# Building a nanobody against the redox protein YtxJ, one design at a time

The target is YtxJ, annotated as a redox-active protein of the bacillithiol system, from the unclassified Parcubacteria group. The sequence may be one domain of a longer protein. Bacillithiol is a small thiol that some bacteria use much as others use glutathione.

Target sequence: MKSLHKPEVWQKVLDESQEKPVILLKHSNSCPVSSDAHDKVKKLERQGAIKESMYILIVQNAREISDLVEDDLGVTHETPQVLVIRDGEAIYHKSHDDIDADELADEVIAAR

The binder is a nanobody (VHH) of 124 residues. Both chains are numbered sequentially from their first residue, so the numbers won't match the usual antibody schemes.

Starting nanobody: QVQLQESGGGLVQAGESLRLSCAASGGTSSIKAMGWFRQAPGKEREFVASIGWRGDYSYAMDFVKGRFTISRDNSKNTLYLQMNSLKPEDTAVYYCAASRYHVLLDSERWKDYWGQGTQVTVSS

Predicted structure:
Amino acid sequence: MKSLHKPEVWQKVLDESQEKPVILLKHSNSCPVSSDAHDKVKKLERQGAIKESMYILIVQNAREISDLVEDDLGVTHETPQVLVIRDGEAIYHKSHDDIDADELADEVIAAR
Amino acid sequence: QVQLQESGGGLVQAGESLRLSCAASGGTSSIKAMGWFRQAPGKEREFVASIGWRGDYSYAMDFVKGRFTISRDNSKNTLYLQMNSLKPEDTAVYYCAASRYHVLLDSERWKDYWGQGTQVTVSS
Repeated sequence: MKSLHKPEVWQKVLDESQEKPVILLKHSNSCPVSSDAHDKVKKLERQGAIKESMYILIVQNAREISDLVEDDLGVTHETPQVLVIRDGEAIYHKSHDDIDADELADEVIAAR
Repeated sequence: QVQLQESGGGLVQAGESLRLSCAASGGTSSIKAMGWFRQAPGKEREFVASIGWRGDYSYAMDFVKGRFTISRDNSKNTLYLQMNSLKPEDTAVYYCAASRYHVLLDSERWKDYWGQGTQVTVSS
């Protein structure tokens, strides 16, 4: 997963989303549920089921960027939270225990 | 609809300074980022500098770093470009642009609004 920690990286996410879906994981280092969600998304990446770019935003390191993402997408900030971004919009998001790897993969494929 | 109007361009000698202004009007609450682009005769339009809505972050290209300063006055909905130590290669039409996204606005992709441009001519 690529790190989303700077405004220039957020712009790259938005740019890429014009051509294909982009996956964003909002993560908290201090939350066990966030670690579990991180492992689920990382497993999808390792298995090669999804070739689309995956970004991680670690809130403790990028609070300002997390606020920009929330404001631009209009999706209330939560951790853990997974979003699928297409054409600059969050077309899918799930948070906490609702994060499901198979559902995420299906939504990414549908957004292609 | 947001409208952008540039001013402050003109003819100056190399080494002199100019301050460009861009006044934003209309639905300005939707503007999250603003920036400056320029186009020299026969060249592609190129990014110069951008700034976030509250001035809380900014970015400028290396070719102008240390010479140009971007700033923003939210009470007047106005973007500025202070251009110091001007060189003949800075001769171009300078355009104000705005985005609905919190981006650096370092390309035309996320530009939602353009101004008409203001001519800057630097003679030796």

The site lies mostly on target helices. One stretch, P7 to Q18, offers a proline, a tryptophan (W10), a leucine (L14) and the polar Q11. Another, E64 to D72, is rich in acids (E64, D67, D71, D72) around one greasy residue, L68. G88 and E89 sit nearby, in a loop and a strand. It is a mixed surface, with small greasy patches ringed by negative charge.

Every structure and every binding result below came out of a computer, not a lab experiment. The model could not place the starting nanobody on the target with any confidence. In each round, mutations were made to the best design so far, which I'll call the parent.

## 1. S107G

Carrying S107G, the binder was predicted to attach to the target less firmly, so the starting design stayed the parent. S107 is in CDR3, the longest loop of this nanobody. Neither version had a placement worth trusting, so no contact can explain the drop. Glycine does make a loop more flexible, which may have hurt, but that is only a guess.

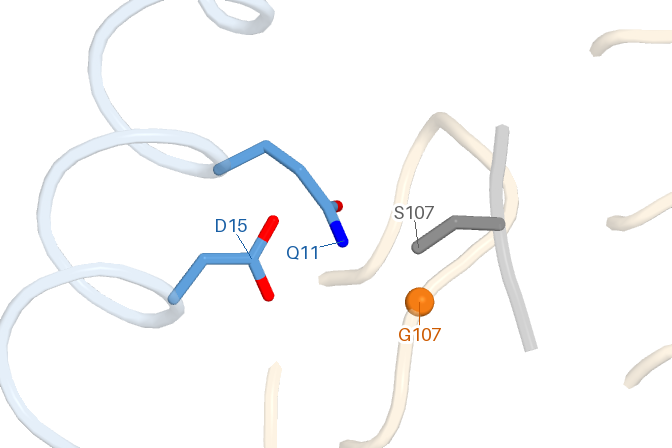
S107G in close-up, with the old side chain in gray, the new one in orange, and target residues Q11 and D15 in blue. Throughout, dashed lines are the polar contacts of just the one model drawn; the description keeps to bonds found in a majority of the models.

## 2. D112P

Predicted affinity for the D112P variant went up, and it became the new parent. D112 sits near the end of CDR3. The model now settled on a placement, yet P112 itself had no lasting contact with the target. The benefit was therefore probably indirect: proline is rigid and may have helped hold the loop in a usable shape.

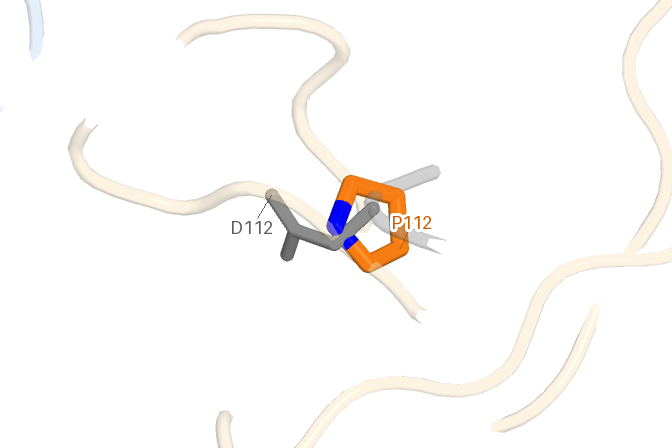
D112P in close-up, with no target residue near enough to be drawn.

## 3. Y57I

Here was the call for Y57I: predicted binding was far down, and the parent was kept. Y57 is in CDR2, and in the parent its ring lay against the target's P7. With isoleucine there, the model lost its trusted placement altogether. Isoleucine is greasy too, so greasiness alone was apparently not enough. The likely loss is the flat aromatic ring, which suits a proline well.

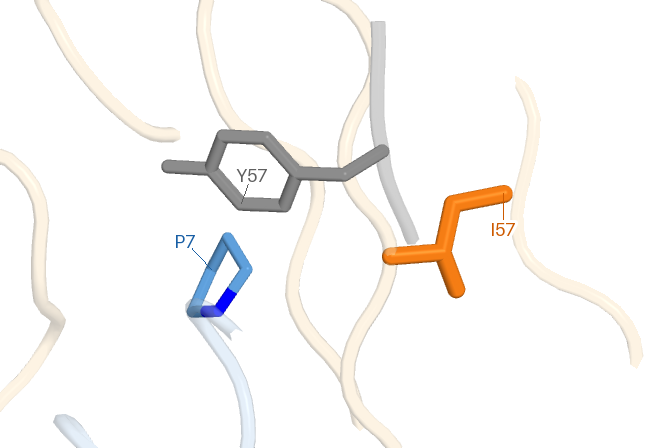
Y57I laid onto the earlier design's pose, with target residue P7.

## 4. Y59A

Model output for Y59A: impaired binding to the target, by a plain margin. The parent did not change. Y59, also in CDR2, had touched P7, E8 and Q11 on the target and hydrogen-bonded to Q11. Alanine has neither the ring nor the hydroxyl, so it could replace none of this, which probably explains the result. The variant had no reliable placement.

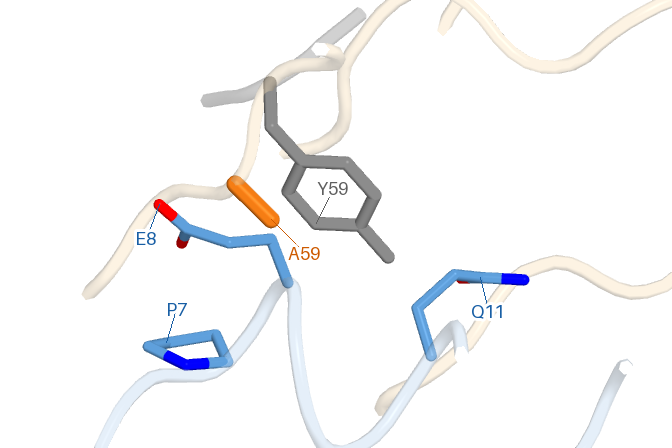
Y59A in close-up, with target residues P7, E8 and Q11.

## 5. K32D + Y57V + L105I

Carrying K32D + Y57V + L105I, the binder was predicted to attach far less firmly, and the parent stayed. In that parent, K32 (CDR1) made only light contact with the target's D71, Y57 covered P7, and L105 (CDR3) sat against L14. The variant could not be placed reliably. Y57I had already failed badly in the model on its own, so losing the ring at 57 may account for much of this. The three mutations came together, though, and their shares can't be separated.

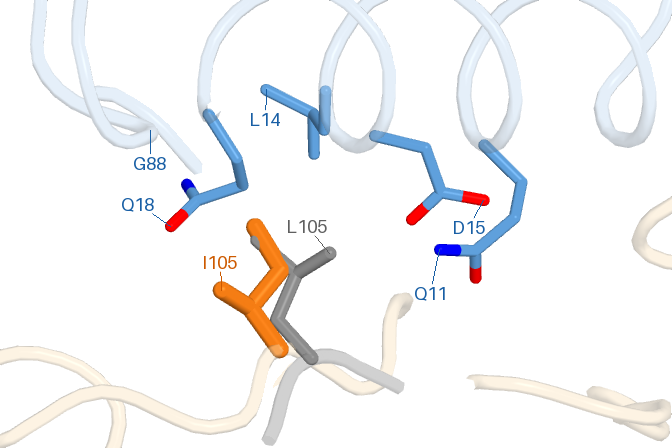
The L105I part of the variant, with target residues Q11, L14, D15, Q18 and G88.

## 6. L105S

Predicted affinity for the L105S variant went far down, and the parent was retained. This time position 105 was tested alone. The parent's L105 rested on the target's L14, one greasy side chain against another. Serine is small and polar, so it probably gave up that contact with nothing to replace it. Again the model had no placement it could stand behind.

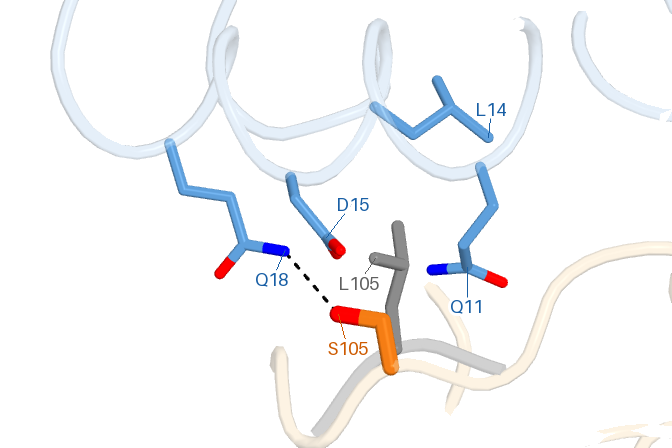
L105S in close-up, with target residues Q11, L14, D15 and Q18.

## 7. V103N

Here was the call for V103N: predicted binding was far down, with no change of parent. V103, in CDR3, had been in contact with W10, Q11 and L14 on the target. Asparagine is similar in size to valine but polar, so the likely problem is a polar group facing the greasy W10 and L14. The placement was lost here as well.

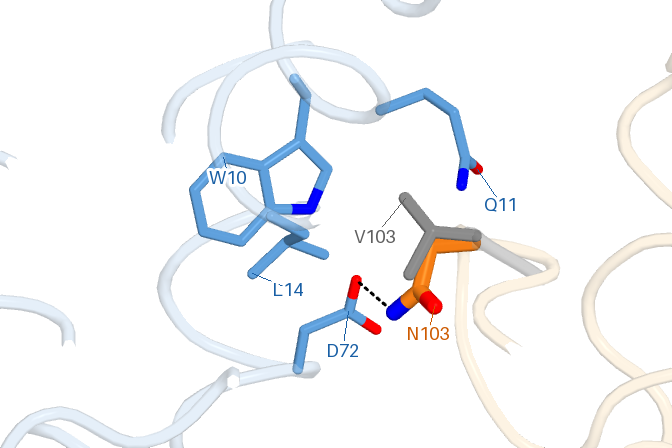
V103N in close-up, with target residues W10, Q11, L14 and D72.

## 8. Y57N + L105N + R109N

Model output for Y57N + L105N + R109N: heavily impaired binding to the target. The parent carried on. Y57 had covered P7, L105 had covered L14, and R109 (CDR3) had lain against the target's E89. Asparagine is polar and uncharged, so it probably served neither the greasy contacts nor the acid. With three mutations at once and no reliable placement, the blame can't be divided.

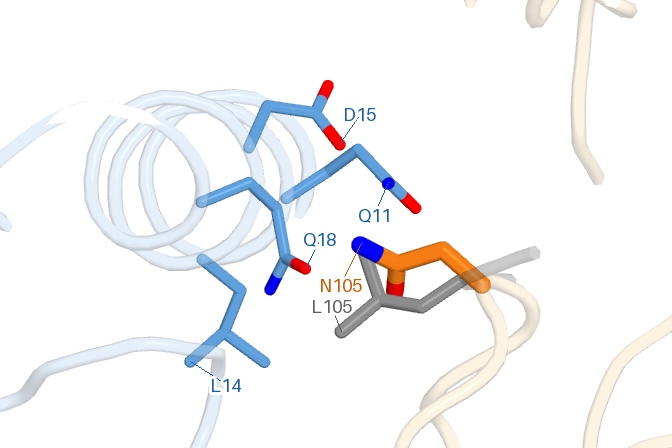
The L105N part of the variant laid onto the earlier design's pose, with target residues Q11, L14, D15 and Q18.

## 9. K32S + Y101R + S107F

Carrying K32S + Y101R + S107F, the binder was predicted to attach far less firmly, and the parent held its place. K32 had lightly touched D71, Y101 (CDR3) had sat against D72, and S107 had brushed Q18. On charge alone, an arginine beside D72 looks sensible, so the old contacts don't explain the size of the drop. The variant had no dependable placement, and none of the three mutations can be singled out.

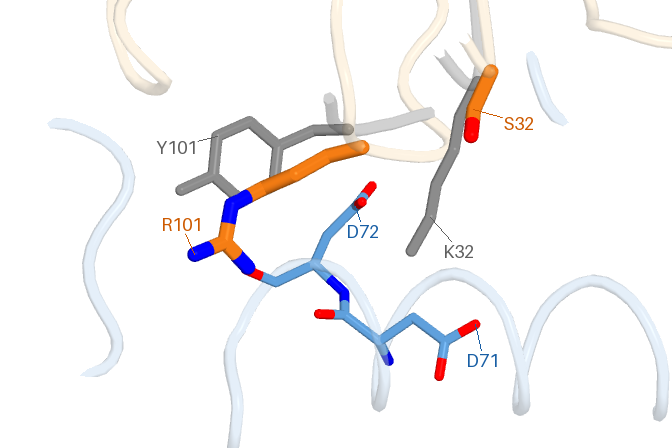
Y101R and K32S laid onto the earlier design's pose, with target residues D71 and D72.

## 10. G55W

Predicted affinity for the G55W variant went up, and it became the new parent. G55, in CDR2, had no lasting contact with the target. W55 settled against L68, and there were gains elsewhere: Y57 also reached L68, L105 reached Q11, and K32's side chain hydrogen-bonded to the backbone of D71. F47 let go of Q11, and W110 left D72 and L73. The likely gain is a large greasy surface covering L68, where glycine had offered none.

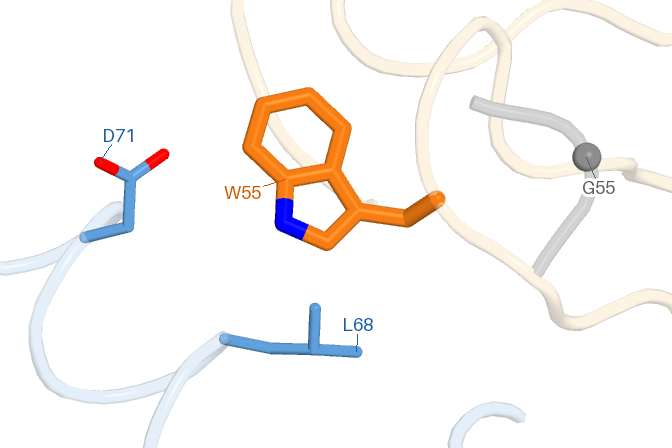
G55W, with the old binder laid onto the new pose and target residues L68 and D71.

## 11. Y57F + Y101I + L105I

Here was the call for Y57F + Y101I + L105I: predicted binding was far up, and this variant became the parent. F57 kept the contacts with P7 and L68, and I101 stayed on D72. I105 kept L14 and D15 but gave up Q11. W110's side chain gained a hydrogen bond to the backbone of G88, while K32 and R109 lost theirs to the backbones of D71 and D87, and V103 moved off L14. With gains and losses this mixed, the contacts don't explain so large an improvement, and no single mutation can claim it.

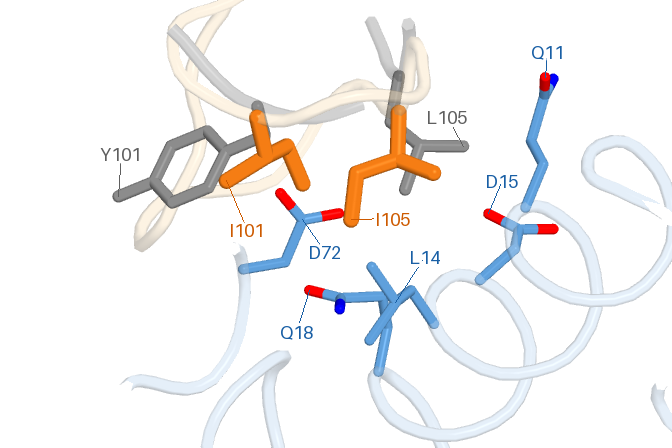
L105I and Y101I in close-up, with target residues Q11, L14, D15, Q18 and D72.

## 12. K32R + Y59R + S107G

Model output for K32R + Y59R + S107G: heavily impaired binding to the target. The parent stayed. K32 now had a salt bridge with D71, and R32 kept it. G107 still brushed Q18, as S107 had. The clearest change was at 59, where arginine held on to Q11 but lost P7, E8 and the hydrogen bond. Losing tyrosine's ring there is a plausible cause, in line with Y59A, but the other two mutations may have contributed.

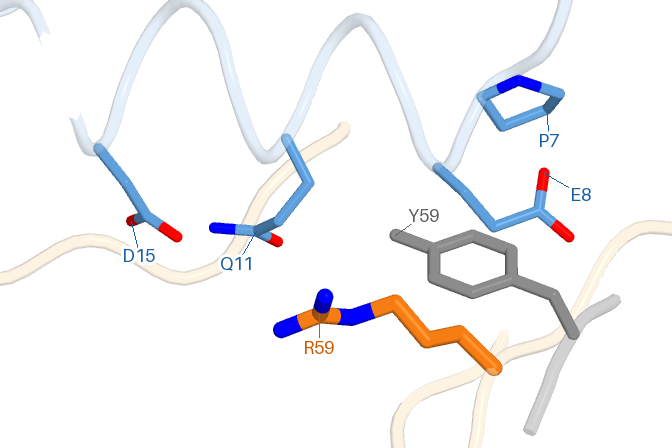
The Y59R part of the variant, with target residues P7, E8, Q11 and D15.

## 13. W55K + F57I + R109K

Carrying W55K + F57I + R109K, the binder was predicted to attach less firmly, by a plain margin, so the parent was kept. K55 stayed on L68 but left D67. I57 still reached P7 and L68 and added E64. K109 kept its contact with E89 and formed a salt bridge with it. On paper that is a fair trade, yet the prediction fell. Two aromatic side chains had gone, and the smaller greasy surface may have outweighed the new salt bridge.

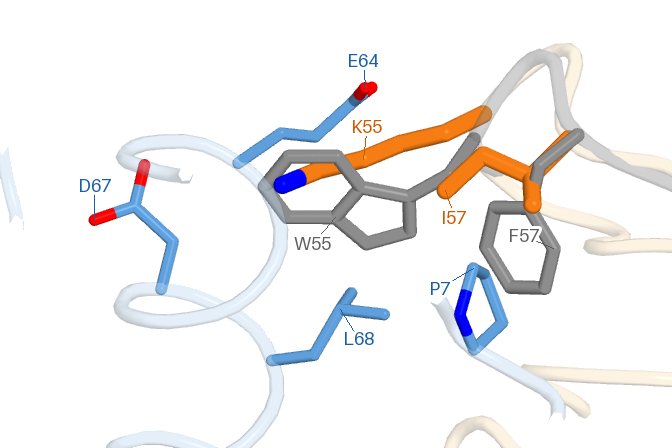
F57I and W55K in close-up, with target residues P7, E64, D67 and L68.

## 14. F57N + V103G + I105L

Predicted affinity for the F57N + V103G + I105L variant went far down, and the parent was unchanged. N57 kept P7 but lost L68. G103 was left with light contact to Q11 and L14, where V103 had covered W10 and Q11. L105 held L14 and swapped D15 for Q18. Y59 also lost its hydrogen bond to Q11. The probable cause is lost greasy surface at 57 and 103, though the combination doesn't show which mattered more.

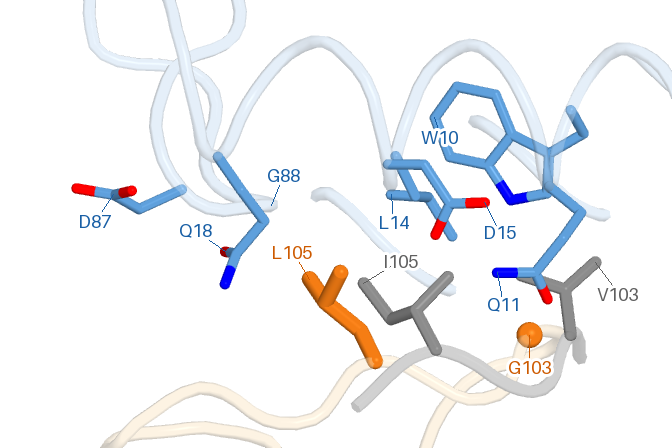
I105L and V103G in close-up, with target residues W10, Q11, L14, D15, Q18, D87 and G88.

## 15. I101P

Here was the call for I101P: predicted binding was plainly down, and the parent remained. I101 had sat against the target's D72, and P101 only grazed it. Contacts further away shifted too. W55 left D67, and W110 lost its hydrogen bond to the backbone of G88, while V103 picked up P7. Proline restricts the backbone, so it may have nudged the loop out of a good shape.

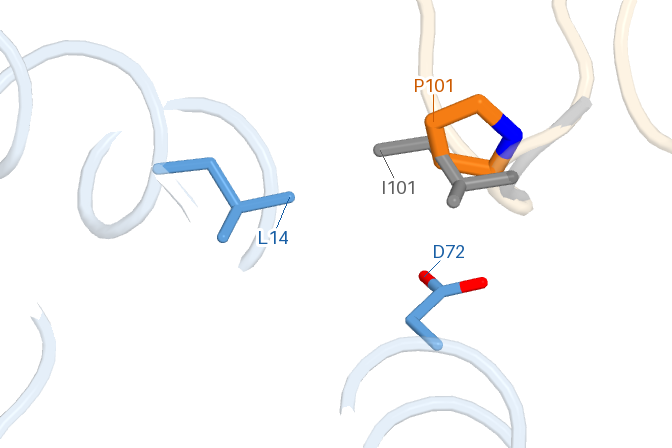
I101P in close-up, with target residues L14 and D72.

## 16. H102Y

Model output for H102Y: heavily impaired binding to the target, with no new parent. H102, in CDR3, was one of the busiest residues in the parent. It touched L68, D71 and D72, its side chain hydrogen-bonded to D71, and its backbone hydrogen-bonded to D72. Tyrosine can also form hydrogen bonds, but it is larger, and it may simply not have fitted. The model found no placement it could trust.

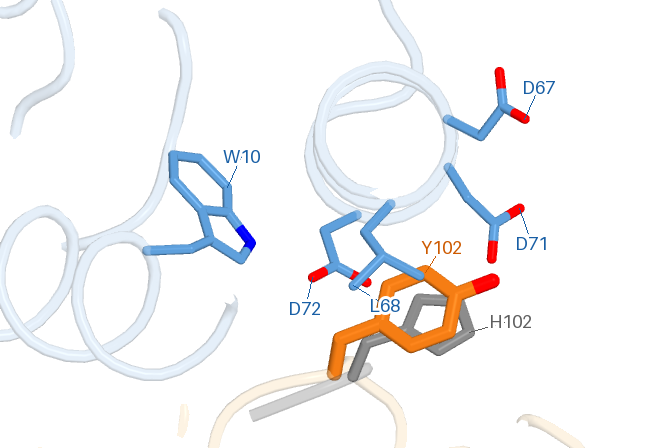
H102Y laid onto the earlier design's pose, with target residues W10, D67, L68, D71 and D72.

## 17. F57V + L104I + R109L

Carrying F57V + L104I + R109L, the binder was predicted to attach far less firmly, and the parent stood. F57 had covered P7 and L68, R109 had lain against E89, and L104 had contributed a backbone hydrogen bond to Q11. The variant had no dependable placement. Valine again removes the ring at 57, which is a likely contributor, but the three mutations can't be told apart.

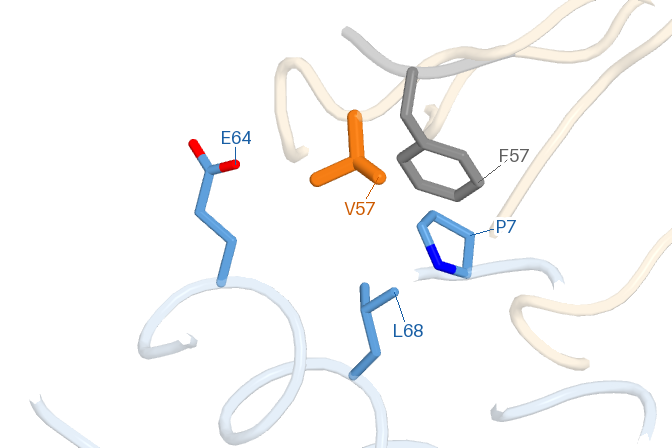
The F57V part of the variant, with target residues P7, E64 and L68.

## 18. F57Y

Predicted affinity for the F57Y variant stayed about the same, so the parent was not replaced. Y57 touched P7 and L68, just as F57 had. The two side chains differ only by a hydroxyl group. The ring therefore seems to do the work here, with the hydroxyl adding little either way.

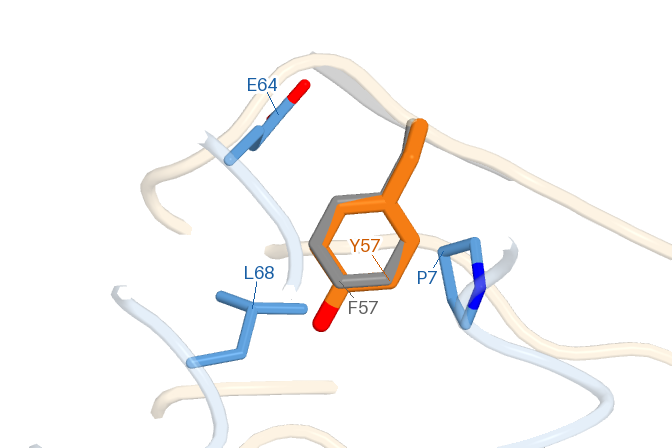
F57Y in close-up, with target residues P7, E64 and L68.

## 19. H102L

Here was the call for H102L: predicted binding was far down, and the parent was kept. Leucine could in principle still cover L68, but its side chain can't hydrogen-bond to D71 as H102 did. That lost polar contact beside two acids is the likely reason. The model could no longer place the binder reliably.

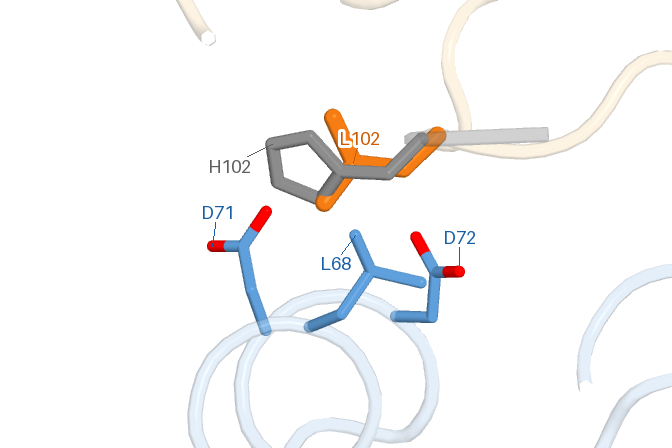
H102L in close-up, with target residues L68, D71 and D72.

## The best design

The best design overall was the one from round 11. It carries G55W, Y57F, Y101I, L105I and D112P, and its predicted binding is far better than the start's, with a confident predicted interface.

Final nanobody: QVQLQESGGGLVQAGESLRLSCAASGGTSSIKAMGWFRQAPGKEREFVASIGWRWDFSYAMDFVKGRFTISRDNSKNTLYLQMNSLKPEDTAVYYCAASRIHVLIDSERWKPYWGQGTQVTVSS

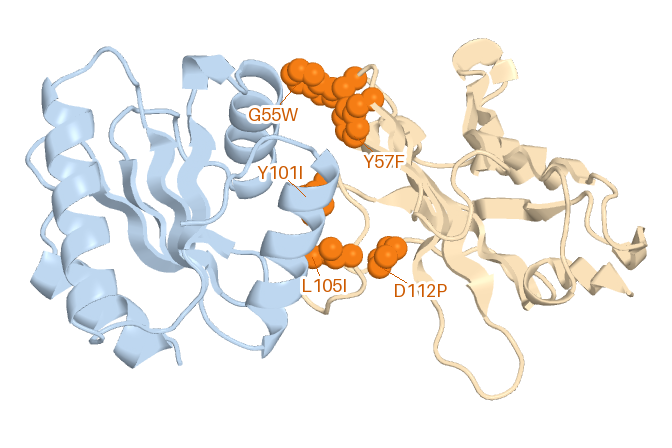
The whole final complex, with the target in pale blue, the binder in pale orange, and the side chains that differ from the start as orange spheres.

## What this target wants from a binder

The predictions favor a binder that covers the target's small greasy patches with well-matched side chains and meets the surrounding acids with polar or positive ones.

In CDR2, position 57 wants an aromatic ring over P7 and L68. Phenylalanine and tyrosine came out about equal, while isoleucine failed alone, and valine, asparagine and a second try at isoleucine all sat in losing combinations. Position 59 favors tyrosine, which reaches P7, E8 and Q11. Alanine was worse alone, and arginine was in a group that fell far. Tryptophan at 55 helped by covering L68. Lysine there was part of a weaker combination.

In CDR3, position 103 favors valine against W10 and Q11, and asparagine alone was very costly. Position 105 wants a greasy side chain on L14. Serine alone was very costly, but the choice between leucine and isoleucine was never isolated. H102 looks hard to replace, since tyrosine and leucine each failed by a wide margin. At 101, isoleucine beat proline, but its advantage over tyrosine was only seen alongside other mutations.

The charged positions are less certain. K32 pairs with D71 and R109 lies against E89, which makes chemical sense on an acidic surface. Their replacements were only ever tested in groups, and even the ones that kept the positive charge belonged to losing designs. Keeping both residues is the cautious choice.

Not every useful position touches the target. D112P helped without any lasting contact, so the shape of CDR3 seems to matter too. S107 is best left alone, since glycine there was worse by itself.

What to avoid, on these predictions, is polar or very small side chains at 57, 103 and 105, loss of the ring at 59, and any swap at 102 made on general resemblance. A new salt bridge is also no guarantee: the design that gained one to E89 while losing two aromatic side chains still came out weaker.